The target is the head completion nuclease.

Target sequence: MKWCDVTPSVTEWGSEEIIIPYISPVDGRRHRYFPDFYVKVKGKKYLVEVKPFKQTLEPKTQKRHTKRYINEVVTYAVNQAKWKAATEFCKDNSWEFMLITEKELKI

Starting binder sequence: SGRRLARAILKRLKKLAKKVKDKKLKRLINTVIKLYESGFKAFSKREIRIIFLGLAIAVIESKGSPLFLFLKLVAVHIHSWWKRKFQ

Predicted starting complex, target first:
Amino acid sequence: MKWCDVTPSVTEWGSEEIIIPYISPVDGRRHRYFPDFYVKVKGKKYLVEVKPFKQTLEPKTQKRHTKRYINEVVTYAVNQAKWKAATEFCKDNSWEFMLITEKELKI
Amino acid sequence: SGRRLARAILKRLKKLAKKVKDKKLKRLINTVIKLYESGFKAFSKREIRIIFLGLAIAVIESKGSPLFLFLKLVAVHIHSWWKRKFQ
């Protein structure tokens, strides 16, 4: 299978090649985020992250702080920090950060 | 319900393949059909990653059309399957 057979209008791309520094809310230290893809399409550069819509939502507050709930809260906070940093990086460089989810489709 | 979603996606992909005029997009759609028909067995890990990249590009290029929403669903579905298989 040739790359060009399944990828229209691509002049430049990378898989997990762009590194975005962010401050982790877990430890307050600088960490590295690797978005799923970098692509250039019709002269515009994109950073792309794909995520199921449910995994983008803030967990509902619960009285019992189970390990599962705590992990969900931490994951949400880390993702928000990553995506904020990626958005800022993209704005600074005239790129677009694109978070692809299935939110808007009913099936 | 996972099988129902895959069948619904496959059915819609087949209809889309008949309507799409762009040769490269049509090839991508037909490749994705083969992936689904095989139960995600027709292609290697690397090849599925390339198919997934092609879908991401197609999503970007279809912005503002009904195709945009459907291609996003397909991309998320394949990504979720890939993460389960190869993590």
């Amino acid at each position: 299978m040739k790359w060009c057979d399944v990828t229209p209008s691509v002049t430049e791309w990378g898989s997990e090649e762009i590194i975005i520094p962010y401050i982790s809310p877990v430890d307050g230290r600088r960490h590295r985020y690797f978005p799923d893809f970098y692509v250039k399409v019709k002269g515009k550069k994109y950073l792309v992250e794909v995520k199921p819509f449910k995994q983008t939502l803030e967990p509902k507050t619960q009285k019992r702080h189970t390990k599962r709930y705590i992990n969900e809260v931490v994951t949400y906070a880390v993702n928000q920090a990553k995506w904020k940093a990626a958005t800022e990086f993209c704005k600074d460089n005239s790129w677009e950060f694109m978070l692809i989810t299935e939110k808007e489709l009913k099936i | 319900s996972g099988r129902r979603l895959a069948r619904a996606i496959l059915k819609r992909l087949k209809k889309l393949a008949k309507k799409v005029k762009d040769k490269k997009l049509k090839r991508l759609i037909n490749t994705v059909i083969k992936l689904y028909e095989s139960g995600f067995k027709a292609f290697s890990k690397r090849e599925i990653r390339i198919i997934f990249l092609g879908l991401a590009i197609a999503v970007i290029e279809s912005k503002g059309s009904p195709l945009f929403l459907f291609l996003k669903l397909v991309a998320v579905h394949i990504h979720s399957w890939w993460k389960r298989k190869f993590q």

Every structure and outcome here comes from computed predictions and comparisons between them, with nothing measured.

## Mutant 1

Problem: Binder L28 touches target V6, and binder I60 rests on target V41, Y46 and M98. Claim: the L28Y, I60V mutant and the starting binder are predicted to bind about equally. True or false?

Solution: False; predicted binding is far worse. No reliable pose emerges to show which swap is responsible. The start remains the parent sequence, the best design so far and the base for the next mutant.

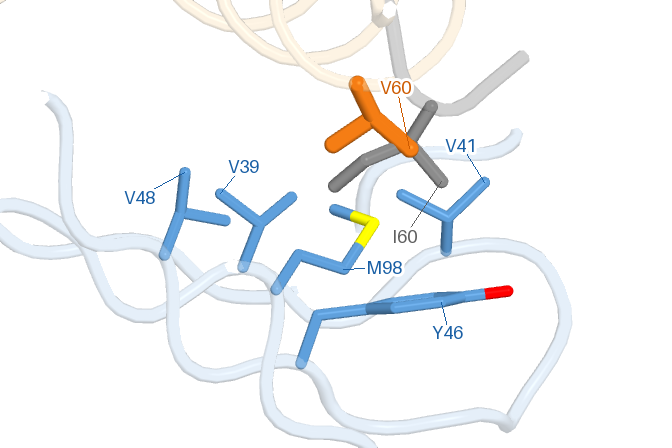
I60V near target V41, Y46 and M98, with the old side chain gray, the new one orange and target residues blue. Each close-up shows one of several predicted models, with close polar atoms joined by dashes; some don't hold up in repeat predictions, and the text doesn't count them.

## Mutant 2

Problem: Binder L53 meets the target's aromatic W3, W13 and F37, while binder V76 sits against target P52, I100, T101 and E102. What do L53W and V76K do to predicted affinity?

Solution: They lower it sharply and are dropped. The binder cannot be placed confidently; tryptophan's bulk or a partly buried lysine charge could be to blame.

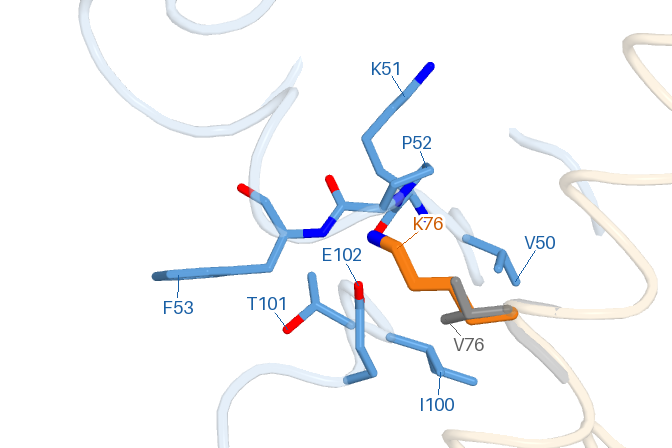
V76K laid onto the parent's pose, near target P52, I100, T101 and E102.

## Mutant 3

Problem: L69, in binder helix 4, leans on target E104. True or false: L69P costs some predicted binding.

Solution: False; predicted binding improves, and L69P enters the parent sequence. Proline only grazes target E104 and L105. Binder F43, E47 and A56 gain contacts with target M1, W3 and F37, respectively, while binder L53 and I57 leave target W3. The benefit may be indirect, since proline's own contacts do not explain it.

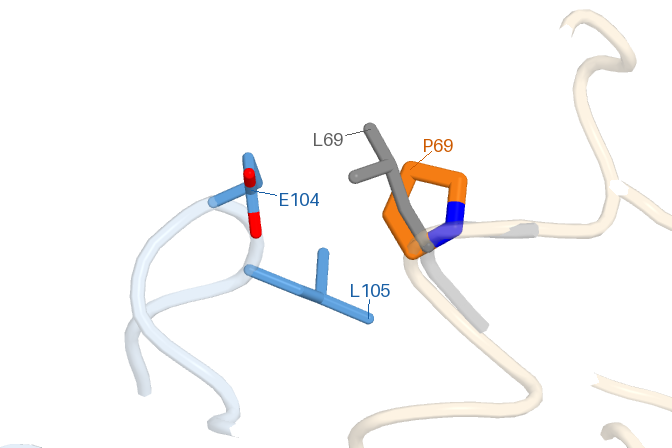
L69P beside target E104 and L105.

## Mutant 4

Problem: Binder loop residue F43 touches target M1, and binder V76 lies between target P52 and I100 through E102. Could you say whether F43V with V76L is likely to hurt the interaction?

Solution: Yes, it is predicted to hurt badly, so the parent sequence stands. No dependable pose forms. Leucine is nonpolar like valine but may be too long here, though F43V could also contribute.

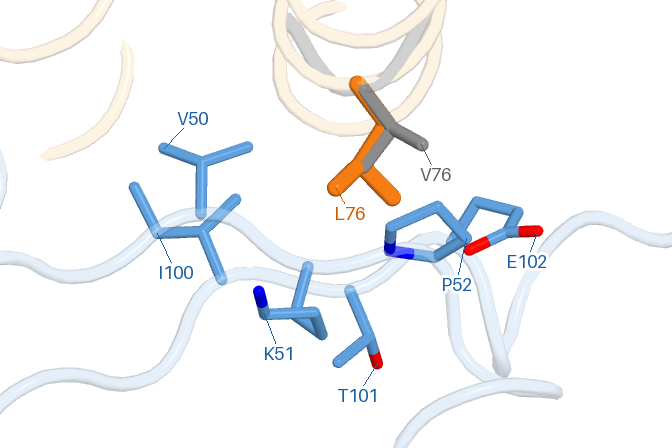
V76L laid onto the parent's pose, near target V50, P52 and I100.

## Mutant 5

Problem: Binder L28 now just brushes target D5 and V6. Binder H79 touches target V50 and hydrogen-bonds to its backbone. Do L28F and H79I make the modelled binder stickier?

Solution: No, far less sticky in the prediction, and neither is kept. The pose is uncertain. Isoleucine's side chain cannot replace histidine's hydrogen bond, which is one possible cause.

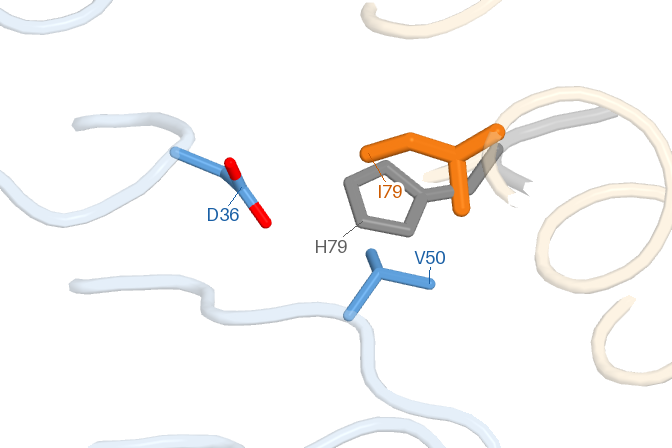
H79I laid onto the parent's pose, near target D36 and V50.

## Mutant 6

Problem: Binder I50 rests on target W3, and binder S80 skims target P52. Claim: the I50R, S80R mutant matches the parent sequence in predicted binding. True or false?

Solution: False; it is predicted to bind far worse and is set aside. There is no trustworthy pose. Arginine may not fit where the small serine sits, but this pair cannot separate the two swaps.

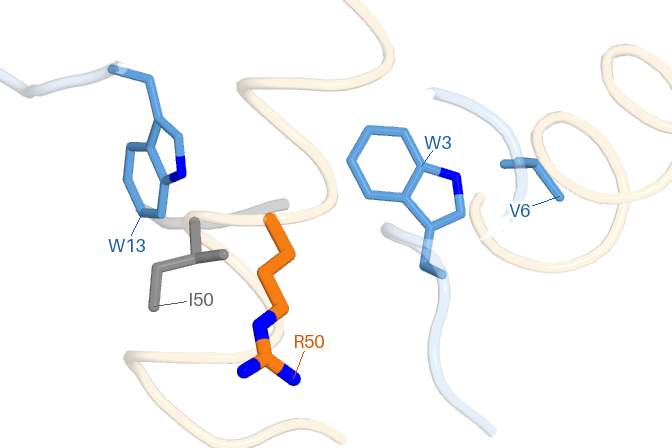
I50R near target W3, V6 and W13.

## Mutant 7

Problem: Binder L53 contacts target W13 and F37, while binder A75 scarcely reaches target V50 and I100. Tell me what L53I and A75L do to predicted affinity.

Solution: They raise it greatly, and both join the parent sequence. I53 keeps the same partners, while L75 settles against target V50 and I100, plausibly filling a hydrophobic gap that alanine leaves open. Binder H79 gains a hydrogen bond to target D36, and binder R49 loses polar contacts. Neither swap is tested alone.

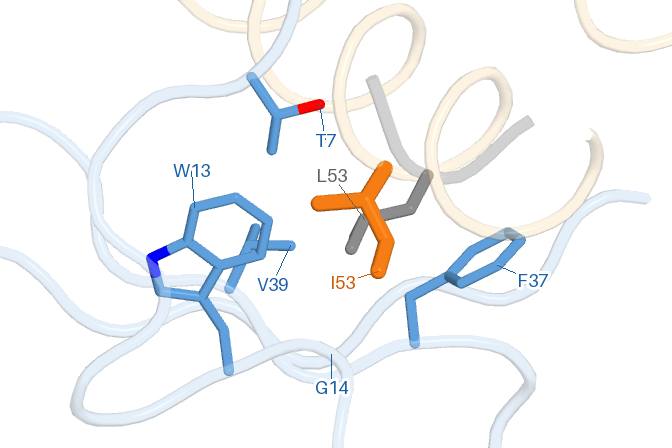
L53I near target W13, F37 and V39.

## Mutant 8

Problem: Binder K72 lies along target I100 and forms a salt bridge with target E104. Binder L75 covers target V50 and I100. True or false: K72L with L75F costs predicted binding.

Solution: True, a great deal of predicted binding is lost, and the parent sequence stays. No convincing pose remains. The rigid phenylalanine ring may overfill a space that suits leucine.

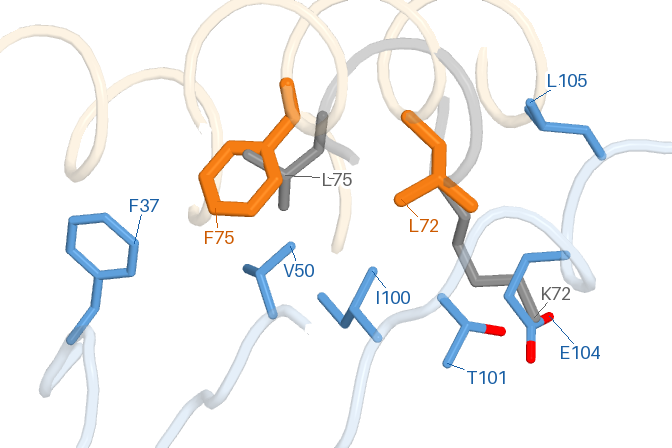
K72L and L75F near target V50, I100 and E104.

## Mutant 9

Problem: R12, in binder helix 1, grazes target L105 and I107, and binder I60 sits on target V41, Y46 and M98. Would you expect R12V with I60V to hurt the interaction?

Solution: Yes, predicted binding weakens, and both are dropped. V12 makes no lasting contact, and binder H79 loses its hydrogen bond to target D36. V60 keeps isoleucine's partners but, being one carbon smaller, may fill that patch less well.

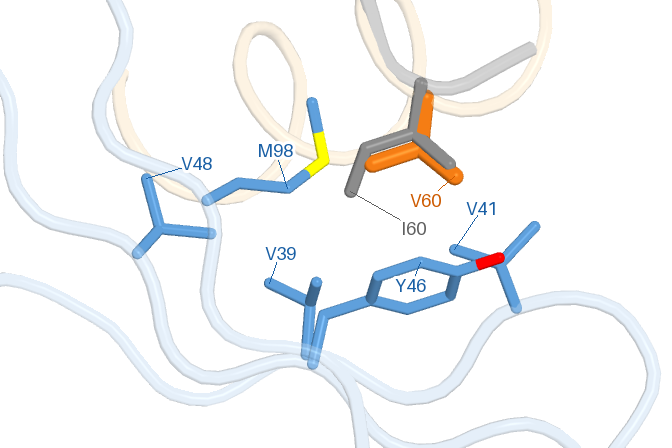
I60V near target V41, Y46 and M98.

## Mutant 10

Problem: Binder P69 touches target L105, binder V76 nestles among target V50, P52 and I100 through E102, and binder H79 hydrogen-bonds to target D36. Do P69T, V76W and H79Y make the modelled binder stickier?

Solution: No, it is predicted to be much less sticky, and none carries forward. The pose is unresolved. Crowding by tryptophan would fit the other enlargements at position 76, though all come with companion swaps.

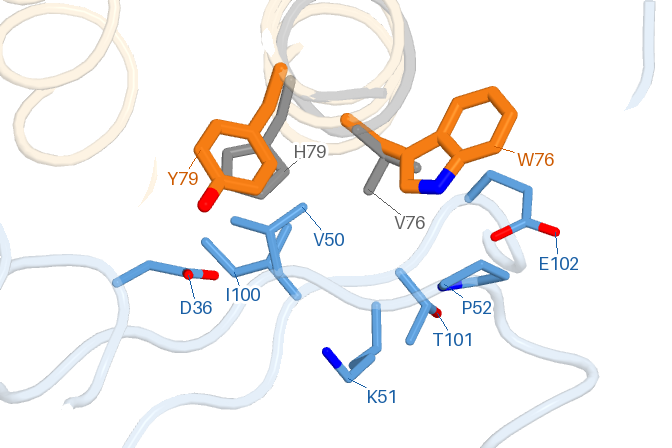
V76W and H79Y near target D36, V50, P52 and I100.

## Mutant 11

Problem: Binder I50 now makes only glancing contact with target W3. Claim: the I50L mutant and the parent sequence have about equal predicted affinity. True or false?

Solution: True, so I50 stays. Leucine reaches target W3 and W13, and binder K24 meets target V6, but extra packing here apparently adds little.

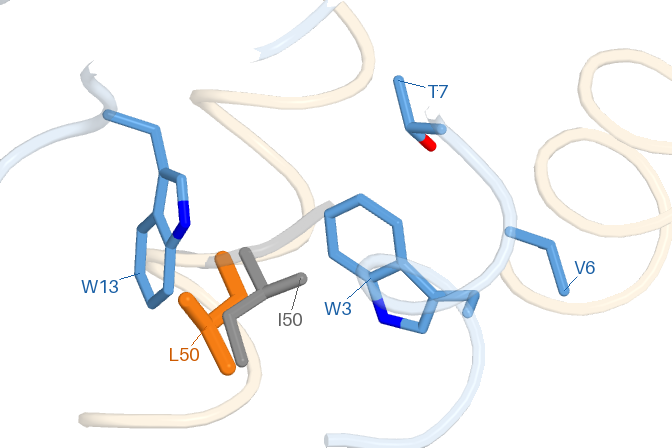
I50L near target W3, V6 and W13.

## Mutant 12

Problem: Binder I50 brushes target W3, and binder loop residue K63 forms a salt bridge with target E96. What happens to predicted affinity with I50R and K63R?

Solution: It rises, and both enter the parent sequence. The pose shifts, with R50 finding no steady partner. R63 keeps the salt bridge, hydrogen-bonds to target Y46 and lies against target M98. Arginine's broad tip can serve several partners, though the gain cannot be assigned to either swap.

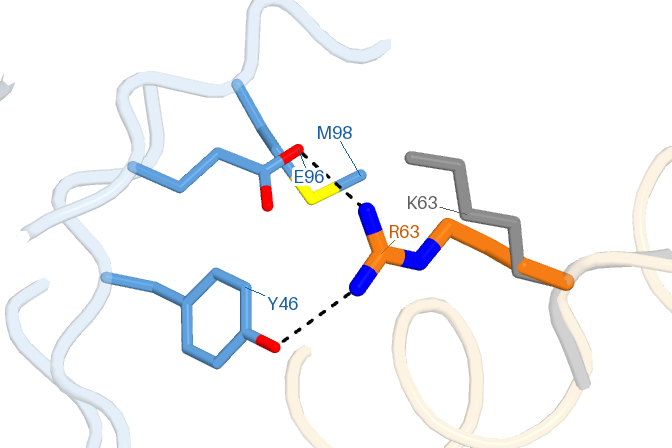
K63R near target Y46, E96 and M98.

## Mutant 13

Problem: Binder T31 and R46 have no steady target contacts, while binder K72 touches target I100 and pairs with target E104. True or false: T31L, R46K and K72S together cost predicted binding.

Solution: False; predicted binding is about the same, and the parent sequence stands. L31 reaches target W3, K46 stays free, and S72 only skims target I100 and T101. The lost salt bridge may matter little, or L31 may compensate.

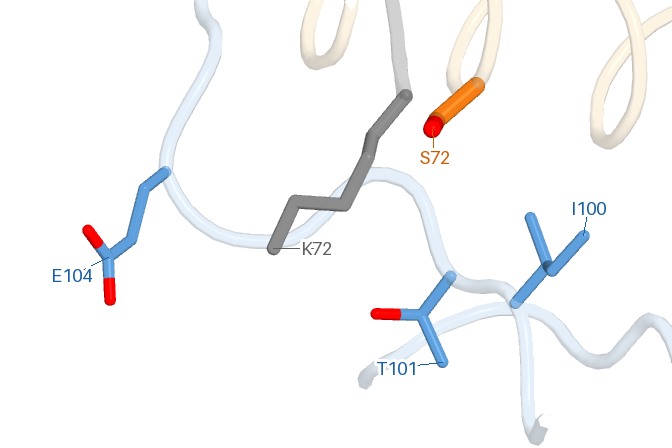
K72S near target I100, T101 and E104.

## Mutant 14

Problem: Binder K72 still pairs with target E104, and binder S80 lightly touches target P52. Could you tell me whether K72S with S80T is likely to hurt?

Solution: No, the predicted interaction hardly changes, and neither is adopted. T80 grazes target P52 as serine does. The salt bridge disappears again, now without L31, suggesting it is dispensable, as exposed charge pairs often are.

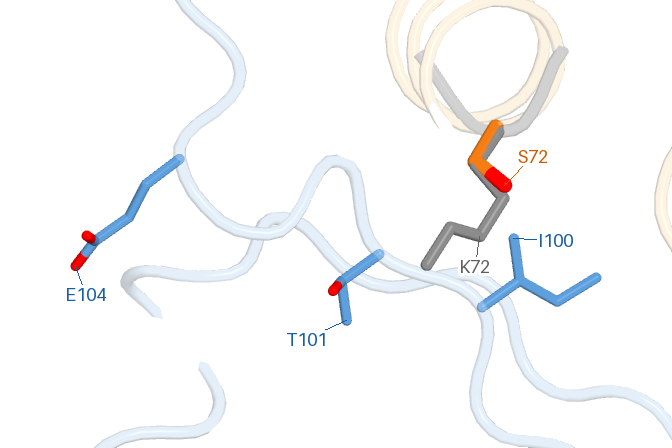
K72S beside target I100, T101 and E104.

## Mutant 15

Problem: Binder V76 contacts target V50, P52 and I100 through E102. Binder H79 hydrogen-bonds to target D36 and touches target F37 and V50. Do V76L and H79K make the modelled binder stickier?

Solution: No, far less sticky by prediction, and both are discarded. K79 forms salt bridges with target D36 and E49 but leaves target F37, while L76 trades target I100 for K51. The pose shifts and binder I53, F70 and L73 lose contacts, so disturbed packing may outweigh the new charge pairs.

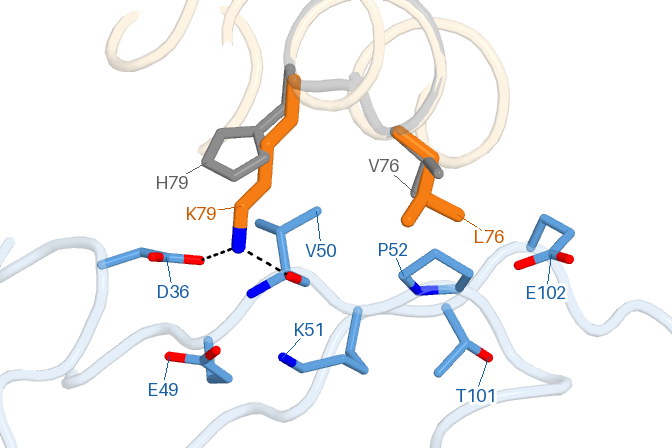
V76L and H79K near target D36, E49, V50 and P52, with the old binder laid onto the new pose.

## Mutant 16

Problem: Binder F52 rests on target F37, binder P69 skims target E104 and L105, and binder K72 meets target I100 and E104. Claim: F52M, P69W and K72S leave predicted binding about equal. True or false?

Solution: False; predicted binding improves, and all three join the parent sequence. In a shifted pose, M52 retains target F37, W69 lies against target E102 and K103, and S72 makes little contact. Since K72S appears neutral earlier, flexible methionine or the broad tryptophan ring is the likelier contributor.

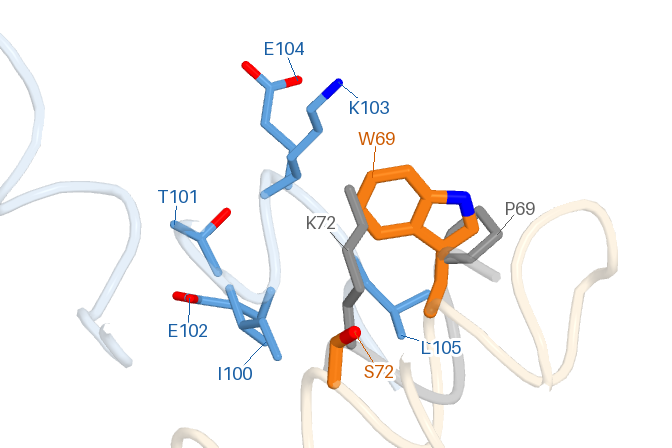
P69W and K72S near target I100, E102, K103 and E104.

## Mutant 17

Problem: Binder I53 touches target F37, and binder W69 covers target E102 and K103. Tell me what I53T and W69N do to predicted affinity.

Solution: They leave it about unchanged, and the parent sequence stays. The pose moves, T53 still meets target F37, and N69 just brushes target E104. Tryptophan's contacts therefore seem optional, and threonine may serve because it branches like isoleucine.

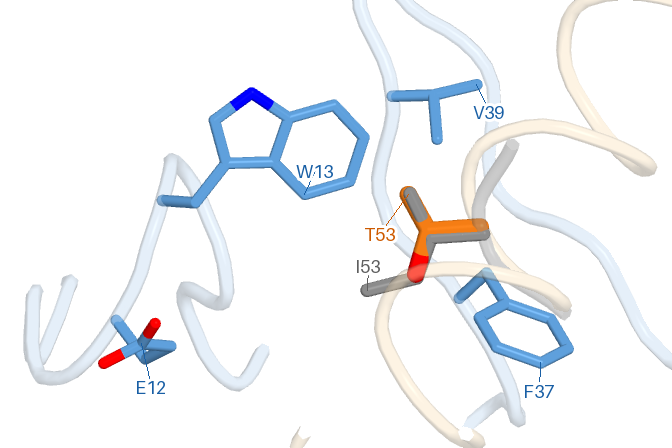
I53T near target W13, F37 and V39.

## Mutant 18

Problem: Binder R27 has no steady partner, while binder R50 now hydrogen-bonds to target T11. True or false: R27K with R50E sacrifices predicted binding.

Solution: False; predicted binding holds about level, and neither is kept. Neither new side chain engages the target steadily, though binder I53 regains target W13. Tolerance of a charge reversal suggests that the bond to target T11 contributes little.

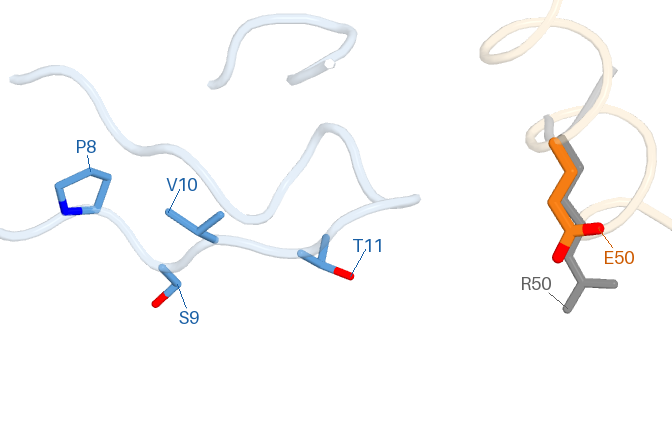
R50E near target P8, S9, V10 and T11.

## Mutant 19

Problem: Binder R49 hydrogen-bonds to target S15 and the D36 backbone, and touches target F37. Binder R63 engages target Y46, E96 and M98. Would you say R49K with R63K is likely to hurt?

Solution: No, predicted binding stays about the same, and the parent sequence is retained. K49 keeps only target S15, and K63 only the salt bridge to target E96. The pose shifts, and new packing, including binder F68 on target M98, may offset the losses.

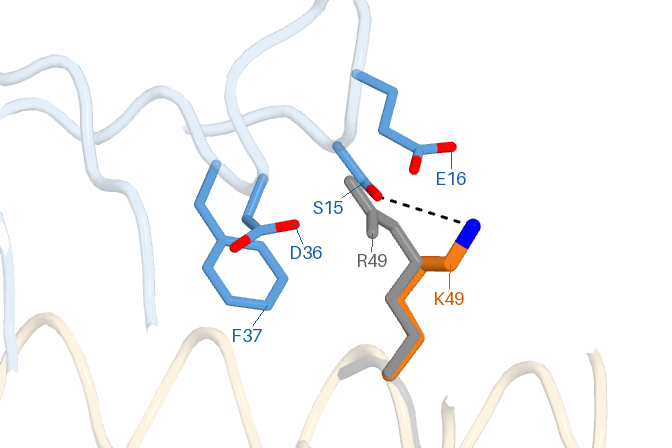
R49K near target S15, E16, D36 and F37.

## What the target wants

The best design overall is mutant 16, predicted to bind far better than the start. It carries I50R, F52M, L53I, K63R, L69W, K72S and A75L.

Final binder sequence: SGRRLARAILKRLKKLAKKVKDKKLKRLINTVIKLYESGFKAFSKREIRRIMIGLAIAVIESRGSPLFWFLSLVLVHIHSWWKRKFQ

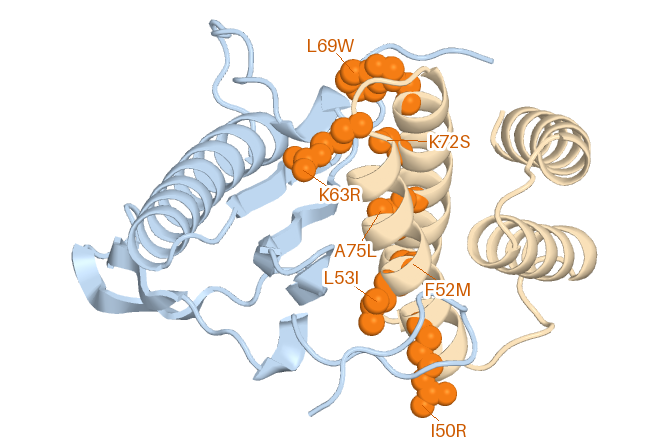
The final complex, with the target pale blue, the binder pale orange and side chains that differ from the start as orange spheres.

The predictions favor a hydrophobic face on binder helices 3 and 4, laid across the target's strands. Binder M52 and I53 cover target F37, binder I57 and I60 reach the patch around target V41, and binder L75 and V76 meet target V50 and its neighbors. Moderate size seems best: isoleucine at 60, leucine at 75 and valine at 76.

At the edges, the predictions favor binder histidine 79 beside target D36, and a positive side chain at binder 63 facing target E96. Binder positions 50, 69 and 72 accept varied chemistry. They disfavor mutants that enlarge V76, shrink I60, replace H79, put arginine at 80, or place aromatic rings at 28, 53 or 75, although each of these warnings rests on swaps made in combination.